The starting design was a 116-residue nanobody set against a bacterial protein of the DUF1428 family, and it had no clearly defined way of sitting on it. Nothing here was measured: every structure and every effect on binding came from a prediction model.

The target: MSQYFDAFVIPVPRANLETYKRISKEWGNAHLRHGALYFSDSISDDAKSGKITSFPQAVQLKDDEVIALGWVVYRNKEDRDRISKAVMEDPQLKESMDPSKMPFDGKRMFWGGFESIIGLAGGR

The starting nanobody: EVQLQASGGGLVQAGGSLRLSCAASRSISLFFTSGWYRQAPGKQRELVASISYDDSTDYPDSVKGRFAISRDNAENTVYLQMNSLKPEDTAVYYCNTKFFSSVEFWGQGTQVTVSS

The predicted pose of the binder on its target:
């Protein structure tokens, strides 16, 4: 069974990281509450600029920002569509879904859905 | 639930202008792509303008240069400015918005009639 993923790439001002973490946790919990399999959000540590392209270039990263890379994992695309709707309508997220209160420039973020083509797990 | 209310239609002479409004019951700027469609009698509904979360816009050749989509995030409203109207622009106009390009919400139609 092919899993489905949403990925988010977000330029986050360092000064806003505490607020961003809180909002990200609310987003993640909402997804899990509605049936997503996994949620994770990470900030850049070793993301160098490239000549042609790179993570910093993709979001027009400013000197005072880091890159957040968010993941949501779903059982399949049908679940992703159902869960995404439920999250958008979740009353516990009304403030977190307000673009005017986002601690980052939403116009420089991007996102997309991905169909898993290989799924491997490490360990025993 | 996202509720959309379209308004601003009416009767106008060829060469005239109209501005349509699509008011949303909540914010639809982040993660949403909004658009205007039209359907003339006996025809299929067709896209006439779209606007993405980053303000990217798209238009079919039939209206490009004459129609302009915009939005006001403070009012949760998407607009369609229609200029240089032609009789062939006569249709019922519908607005919609898509969450993550998959979950669609539609408004009721507003009639635009362009007389010769």
């Amino acid at each position: 069974m092919s899993q489905y993923f949403d990925a988010f790439v977000i330029p986050v001002p360092r000064a806003n990281l505490e607020t961003y973490k809180r909002i990200s946790k609310e987003w993640g919990n909402a997804h899990l509450r509605h049936g997503a399999l996994y949620f994770s959000d990470s900030i850049s540590d070793d993301a160098k600029s490239g000549k042609i392209t790179s993570f910093p270039q993709a979001v027009q990263l400013k000197d005072d920002e880091v890159i957040a890379l968010g993941w949501v994992v779903y059982r399949n695309k049908e679940d992703r569509d159902r869960i995404s709707k439920a999250v958008m309508e979740d009353p516990q997220l009304k403030e977190s879904m307000d673009p005017s209160k986002m601690p980052f420039d939403g116009k420089r973020m991007f996102w997309g859905g991905f169909e898993s083509i290989i799924g491997l797990a490490g360990g025993r | 639930e996202v509720q959309l209310q379209a308004s601003g239609g009416g009767l106008v002479q060829a060469g005239g202008s109209l501005r349509l409004s699509c008011a949303a019951s909540r914010s639809i700027s982040l993660f949403f792509t909004s658009g205007w469609y039209r359907q003339a009698p006996g025809k299929q509904r067709e896209l006439v303008a779209s606007i993405s979360y980053d303000d990217s816009t798209d238009y079919p050749d039939s209206v490009k240069g004459r129609f302009a989509i915009s939005r006001d995030n403070a009012e949760n409203t998407v607009y369609l400015q229609m200029n240089s109207l032609k009789p062939e622009d006569t249709a019922v106009y519908y607005c919609n918005t898509k969450f993550f390009s998959s979950v669609e919400f539609w408004g009721q139609g507003t009639q635009v009639t362009v007389s010769s």

Residues are numbered sequentially along each chain, not by an antibody scheme. Each trial mutated the binder and was compared with the parent, the best design up to that point.

The first trial was F100Q in CDR3, where Phe100 had no contacts that could be trusted. Predicted binding was essentially unaltered. The variant's placement was just as uncertain, so this said little about the position, and Phe100 stayed.

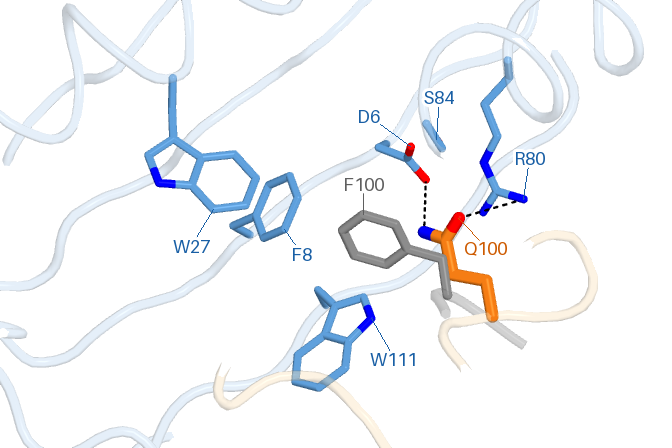
F100Q near target Phe8, Arg80 and Trp111, with the old side chain gray, the new one orange and target residues blue. Only one of the repeated predictions is pictured each time, with dashes for its possible hydrogen bonds; a bond that most other predictions lack is treated as absent in the text.

F99Y changed the neighbouring Phe99, which also had no reliable partners. Predicted affinity increased, and the variant became the parent. The nanobody now had a defined pose, with Tyr99 against Ser84 and Met88 on a target helix. Tyrosine keeps the ring and adds a polar tip, which may suit this partly polar surface.

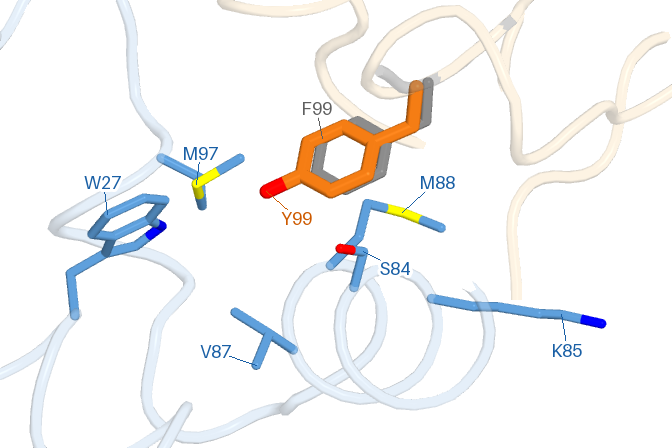
F99Y with target Trp27, Ser84 and Met88.

S102K replaced a CDR3 serine that hydrogen-bonded to target Arg80 and Asp81. In the model, it seemed to hurt binding. The pose became uncertain again, perhaps because this parent relied on those bonds.

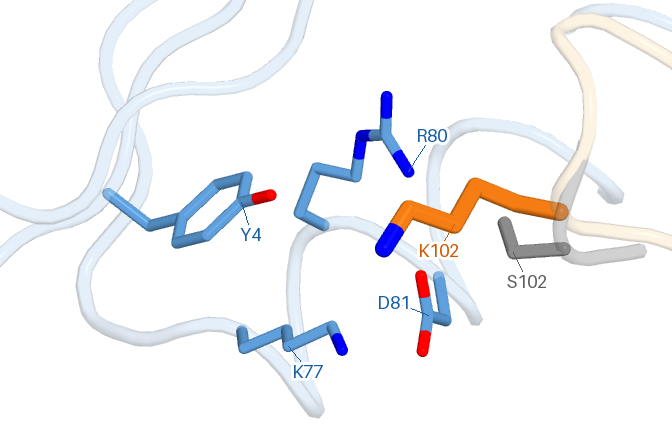
S102K with target Lys77, Arg80 and Asp81.

Y99Q swapped out the ring lying on target Ser84 and Met88. The model expected binding to fall sharply. No dependable pose remained, suggesting that polarity could not substitute for a broad aromatic face.

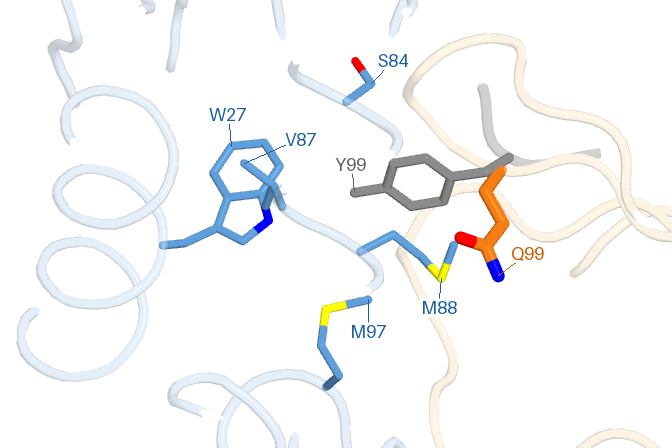
Y99Q, laid onto the parent's pose, with target Trp27, Ser84 and Met88.

F31Y altered a CDR1 ring that rested against target Phe8, Met109 and Trp111. The variant was predicted to bind far worse, and it lost its defined placement. Those neighbours are hydrophobic, so the added hydroxyl may have been buried without a partner.

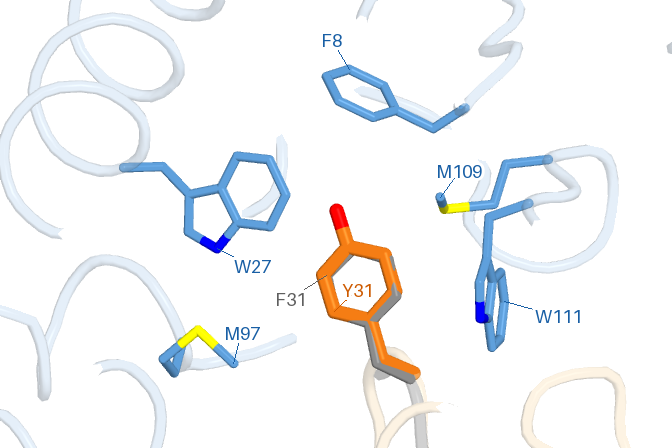
F31Y with target Phe8, Met109 and Trp111.

Y53L moved to CDR2, where Tyr53 packed against target Gly106, Met109 and Trp111 and hydrogen-bonded to the Met109 backbone. It produced much weaker predicted binding and no convincing pose. Leucine has neither a flat ring nor a hydrogen-bonding side chain, and either loss could have mattered.

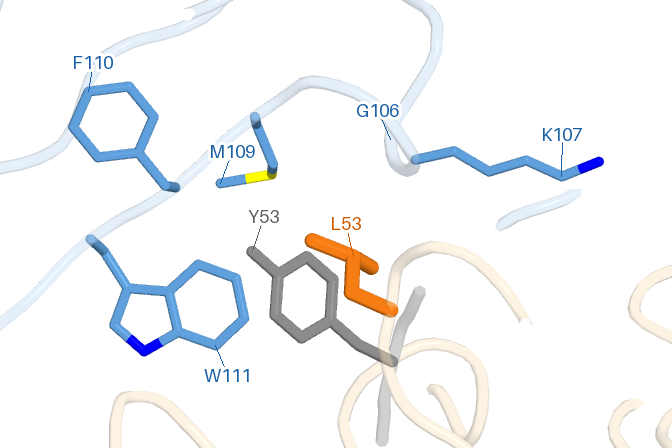
Y53L with target Gly106, Met109 and Trp111.

D54S removed the charge from an aspartate touching target Lys107. Computed affinity was roughly maintained, and the parent stayed. Serine still touched Lys107, while binder Phe100 picked up target Asp6 and Arg80, and binder Val103 left target Asp81. The negative charge here appeared dispensable.

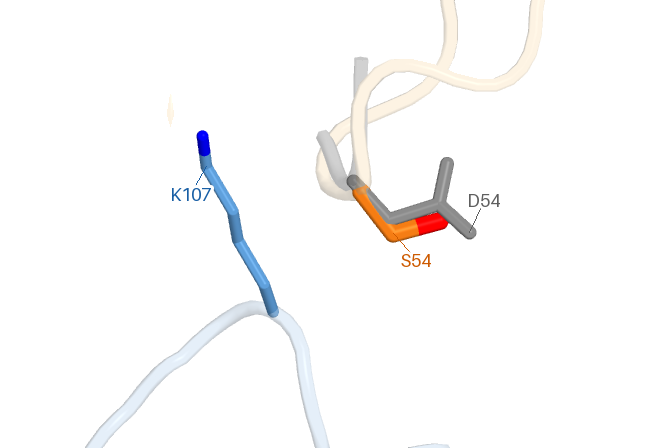
D54S with target Lys107.

S102M returned to the serine bonded to target Arg80 and Asp81. This appeared to hurt modelled binding. The pose was again unreliable, and methionine could not have supplied the hydroxyl's bonds.

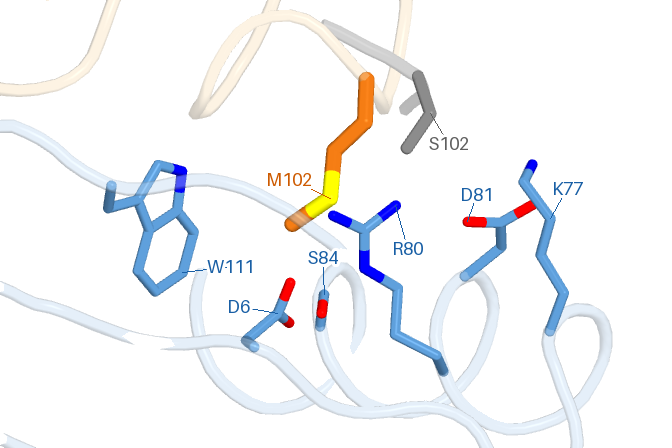
S102M with target Arg80, Asp81 and Ser84.

F105W enlarged a CDR3 ring lying on target Lys85 and Met88. The model expected binding to rise substantially, and this became the parent. Trp105 kept those partners and reached target Glu89, adding packing and a hydrogen bond. The indole's larger face and NH donor probably suited this stretch of helix. Elsewhere, binder Ser27 and Phe32 gained contact with target Met97, while binder Val2 and Arg26 let go of target Met88.

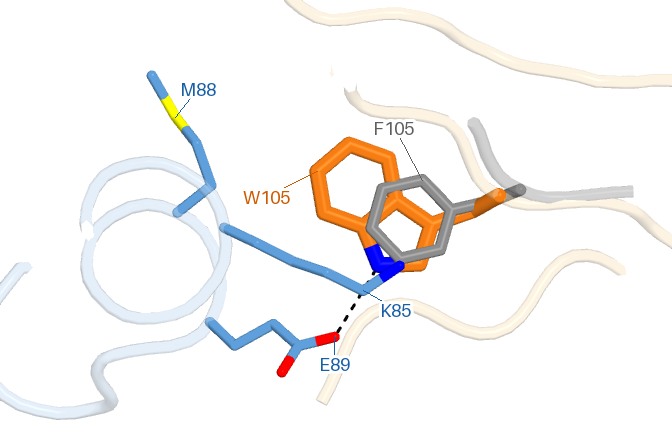
F105W with target Lys85, Met88 and Glu89.

S102K was then tried on the new parent, whose Ser102 bonded only to target Asp81. The binder was predicted to bind much worse. Its pose dissolved, so a positive charge near that aspartate apparently did not replace the serine in this setting.

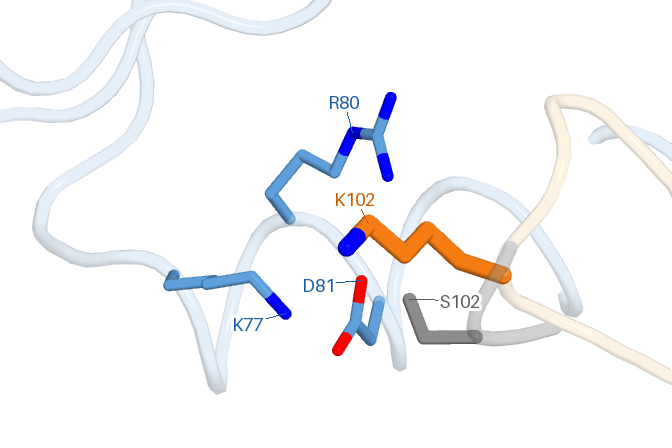
S102K in the Trp105 parent, with target Lys77, Arg80 and Asp81.

S29L changed a CDR1 serine that only grazed target Pro99. It gave tighter predicted binding and was carried forward. Leu29 itself made no lasting contact with the target, so the effect was probably indirect, through the loop's shape. Binder Ile28 now packed against target Met88 and Met97, and binder Val2 against target Glu89, although binder Ser27, Leu30 and Phe31 gave up contacts.

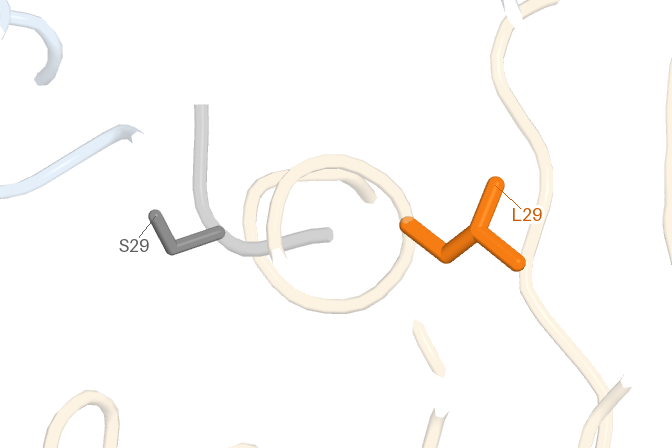
S29L, with the old binder laid onto the new pose and no target residue close enough to draw.

F32M replaced a CDR1 ring touching target Met88 and Trp111. Predicted affinity decreased. Methionine held on to Met88 but lost Trp111, and binder Ile28 slipped off target Met88 and Pro99. A rigid ring probably bridged this patch better than a flexible chain.

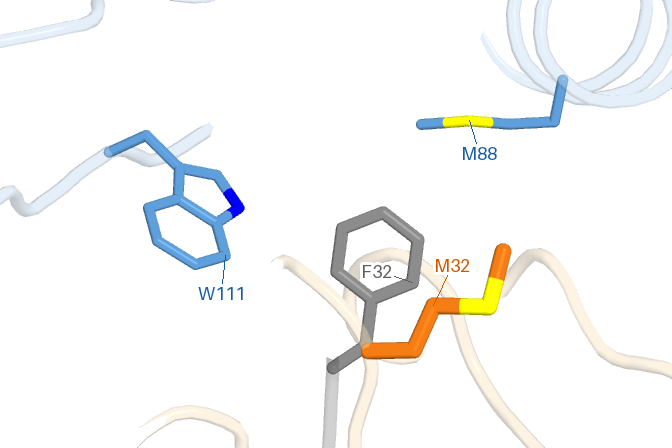
F32M with target Met88 and Trp111.

Y99F+W105F restored two original residues. Tyr99 had been packing on target Phe8, Trp27, Ser84, Met88 and Trp111, with a backbone hydrogen bond to Trp111. Trp105 lay on target Lys85 and Met88 and bonded to Glu89. The pair seemed to hurt predicted binding badly. Phe99 kept all of the tyrosine's contacts, while Phe105 touched Glu89 without bonding to it. That missing bond was a plausible cause, but the trial could not divide the loss between the mutations.

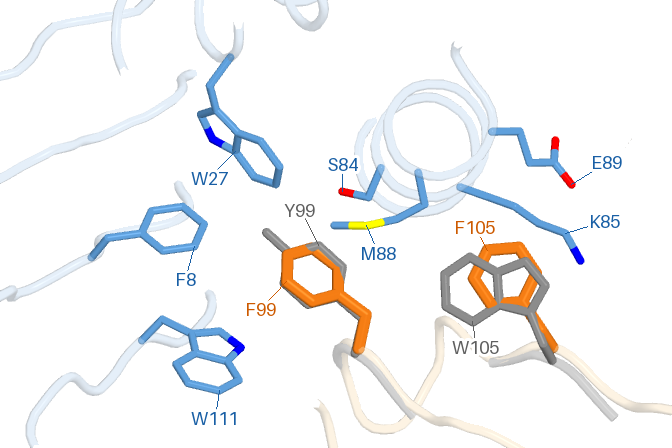
Y99F+W105F with target Phe8, Met88, Glu89 and Trp111.

R26K changed a CDR1 arginine that hydrogen-bonded to the target backbone at Met88 and Asp90. The model expected binding to fall steeply. Lysine kept those bonds and added one to the target's Glu89 backbone, so its own contacts did not explain the drop. Binder Ile28 lost target Met88 and Pro99, and binder Phe31 also lost Pro99, hinting that arginine helped position the loop.

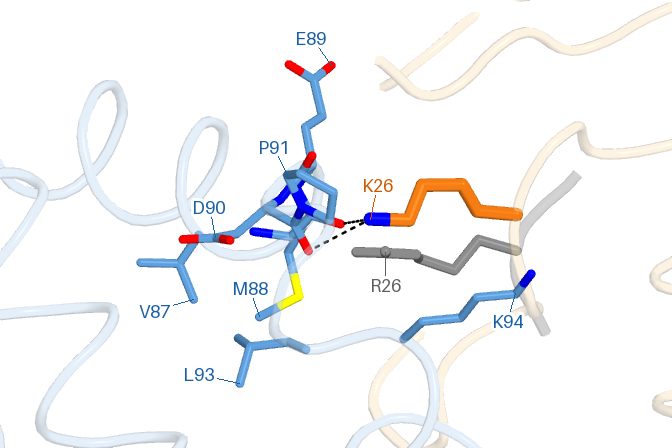
R26K with target Met88, Glu89 and Asp90.

Y53H+S102K changed two loops at once. Tyr53 had packed on target Lys107 and Trp111 and bonded to the Met109 backbone, while Ser102 bonded to target Asp81. The variant was predicted to bind better and became the parent. His53 preserved the tyrosine's contacts, consistent with a need for a hydrogen-bonding ring, and Lys102 merely brushed Asp81. Binder Asp54 gained target Lys107, and binder Phe100 gained target Ser84. Neither mutation could be credited alone: Y53H was never tested singly, and S102K had been unfavorable only in earlier parents.

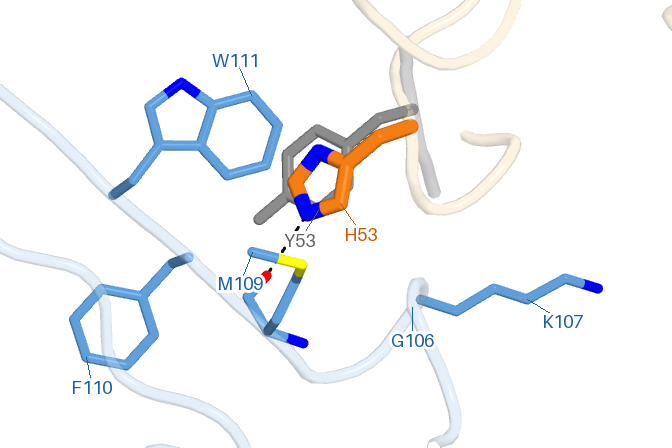
Y53H with target Lys107, Met109 and Trp111.

S27R lengthened a CDR1 serine in faint contact with target Met97, Asp98 and Pro99. The result was weaker predicted binding. Arginine packed on Asp98 without forming a salt bridge, so its bulk and charge may have earned little in return.

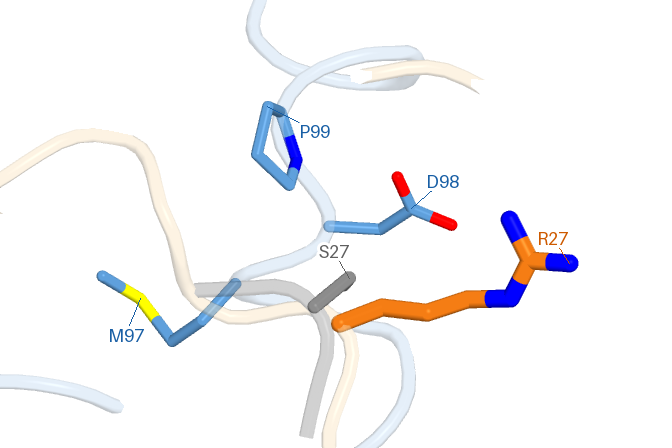
S27R with target Met97, Asp98 and Pro99.

Y99I replaced the tyrosine that touched target Phe8, Ser84, Met88 and Trp111 and bonded to Trp111 through its backbone. Computed affinity went down. Isoleucine retained only the packing on Met88 and Trp111, and binder Phe100 lost target Gly112. The branched side chain was probably too short to span the site.

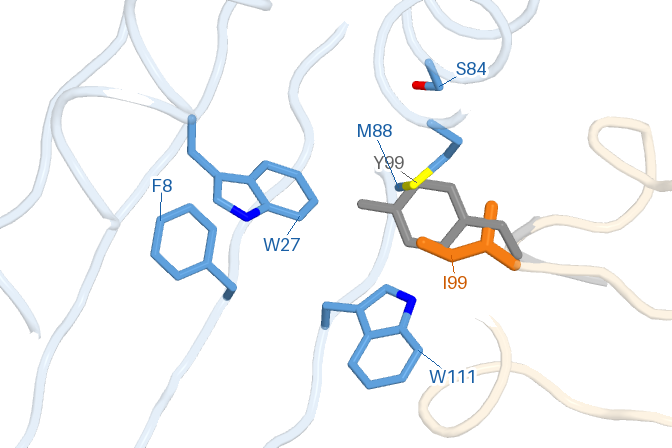
Y99I with target Phe8, Ser84, Met88 and Trp111.

The best design overall carried S29L+Y53H+F99Y+S102K+F105W. It had a well-defined modelled interface and was predicted to bind far better than the start.

Its sequence: EVQLQASGGGLVQAGGSLRLSCAASRSILLFFTSGWYRQAPGKQRELVASISHDDSTDYPDSVKGRFAISRDNAENTVYLQMNSLKPEDTAVYYCNTKYFSKVEWWGQGTQVTVSS

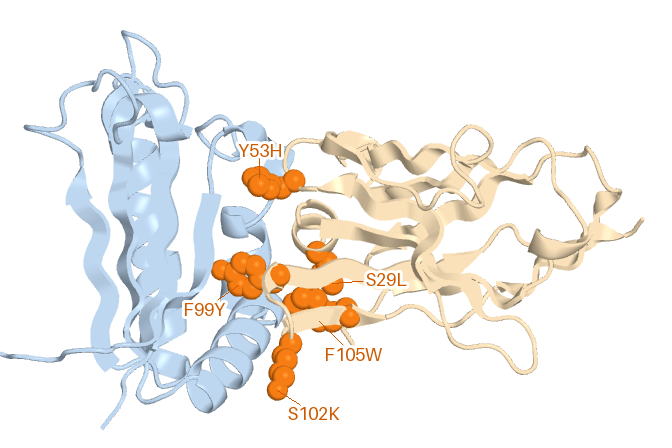
The whole final complex, with the target pale blue, the binder pale orange and side chains that differ from the start as orange spheres.

The predictions favored a binder that covered target Met88 and Trp111 with aromatic rings. Tyrosine did best at binder position 99, and phenylalanine was preferred at 31 and 32, with binder Ile28 and Phe100 extending the packing. Around that core, they favored tryptophan at binder position 105 to bond with target Glu89, a hydrogen-bonding ring at 53 for the target's Met109 backbone, and arginine at 26 against the target backbone from Met88 to Asp90. Binder Asp55 added a salt bridge to target Lys107, though it was never varied. Leucine at binder position 29 seemed to help indirectly.

The changes to avoid, by these predictions, were non-aromatic side chains at binder positions 32, 53 and 99, a hydroxyl on the ring at 31, lysine at 26 and arginine at 27. Binder position 102 depended on context: serine was preferred in earlier parents, and lysine appeared in an improved design only alongside His53 and Leu29.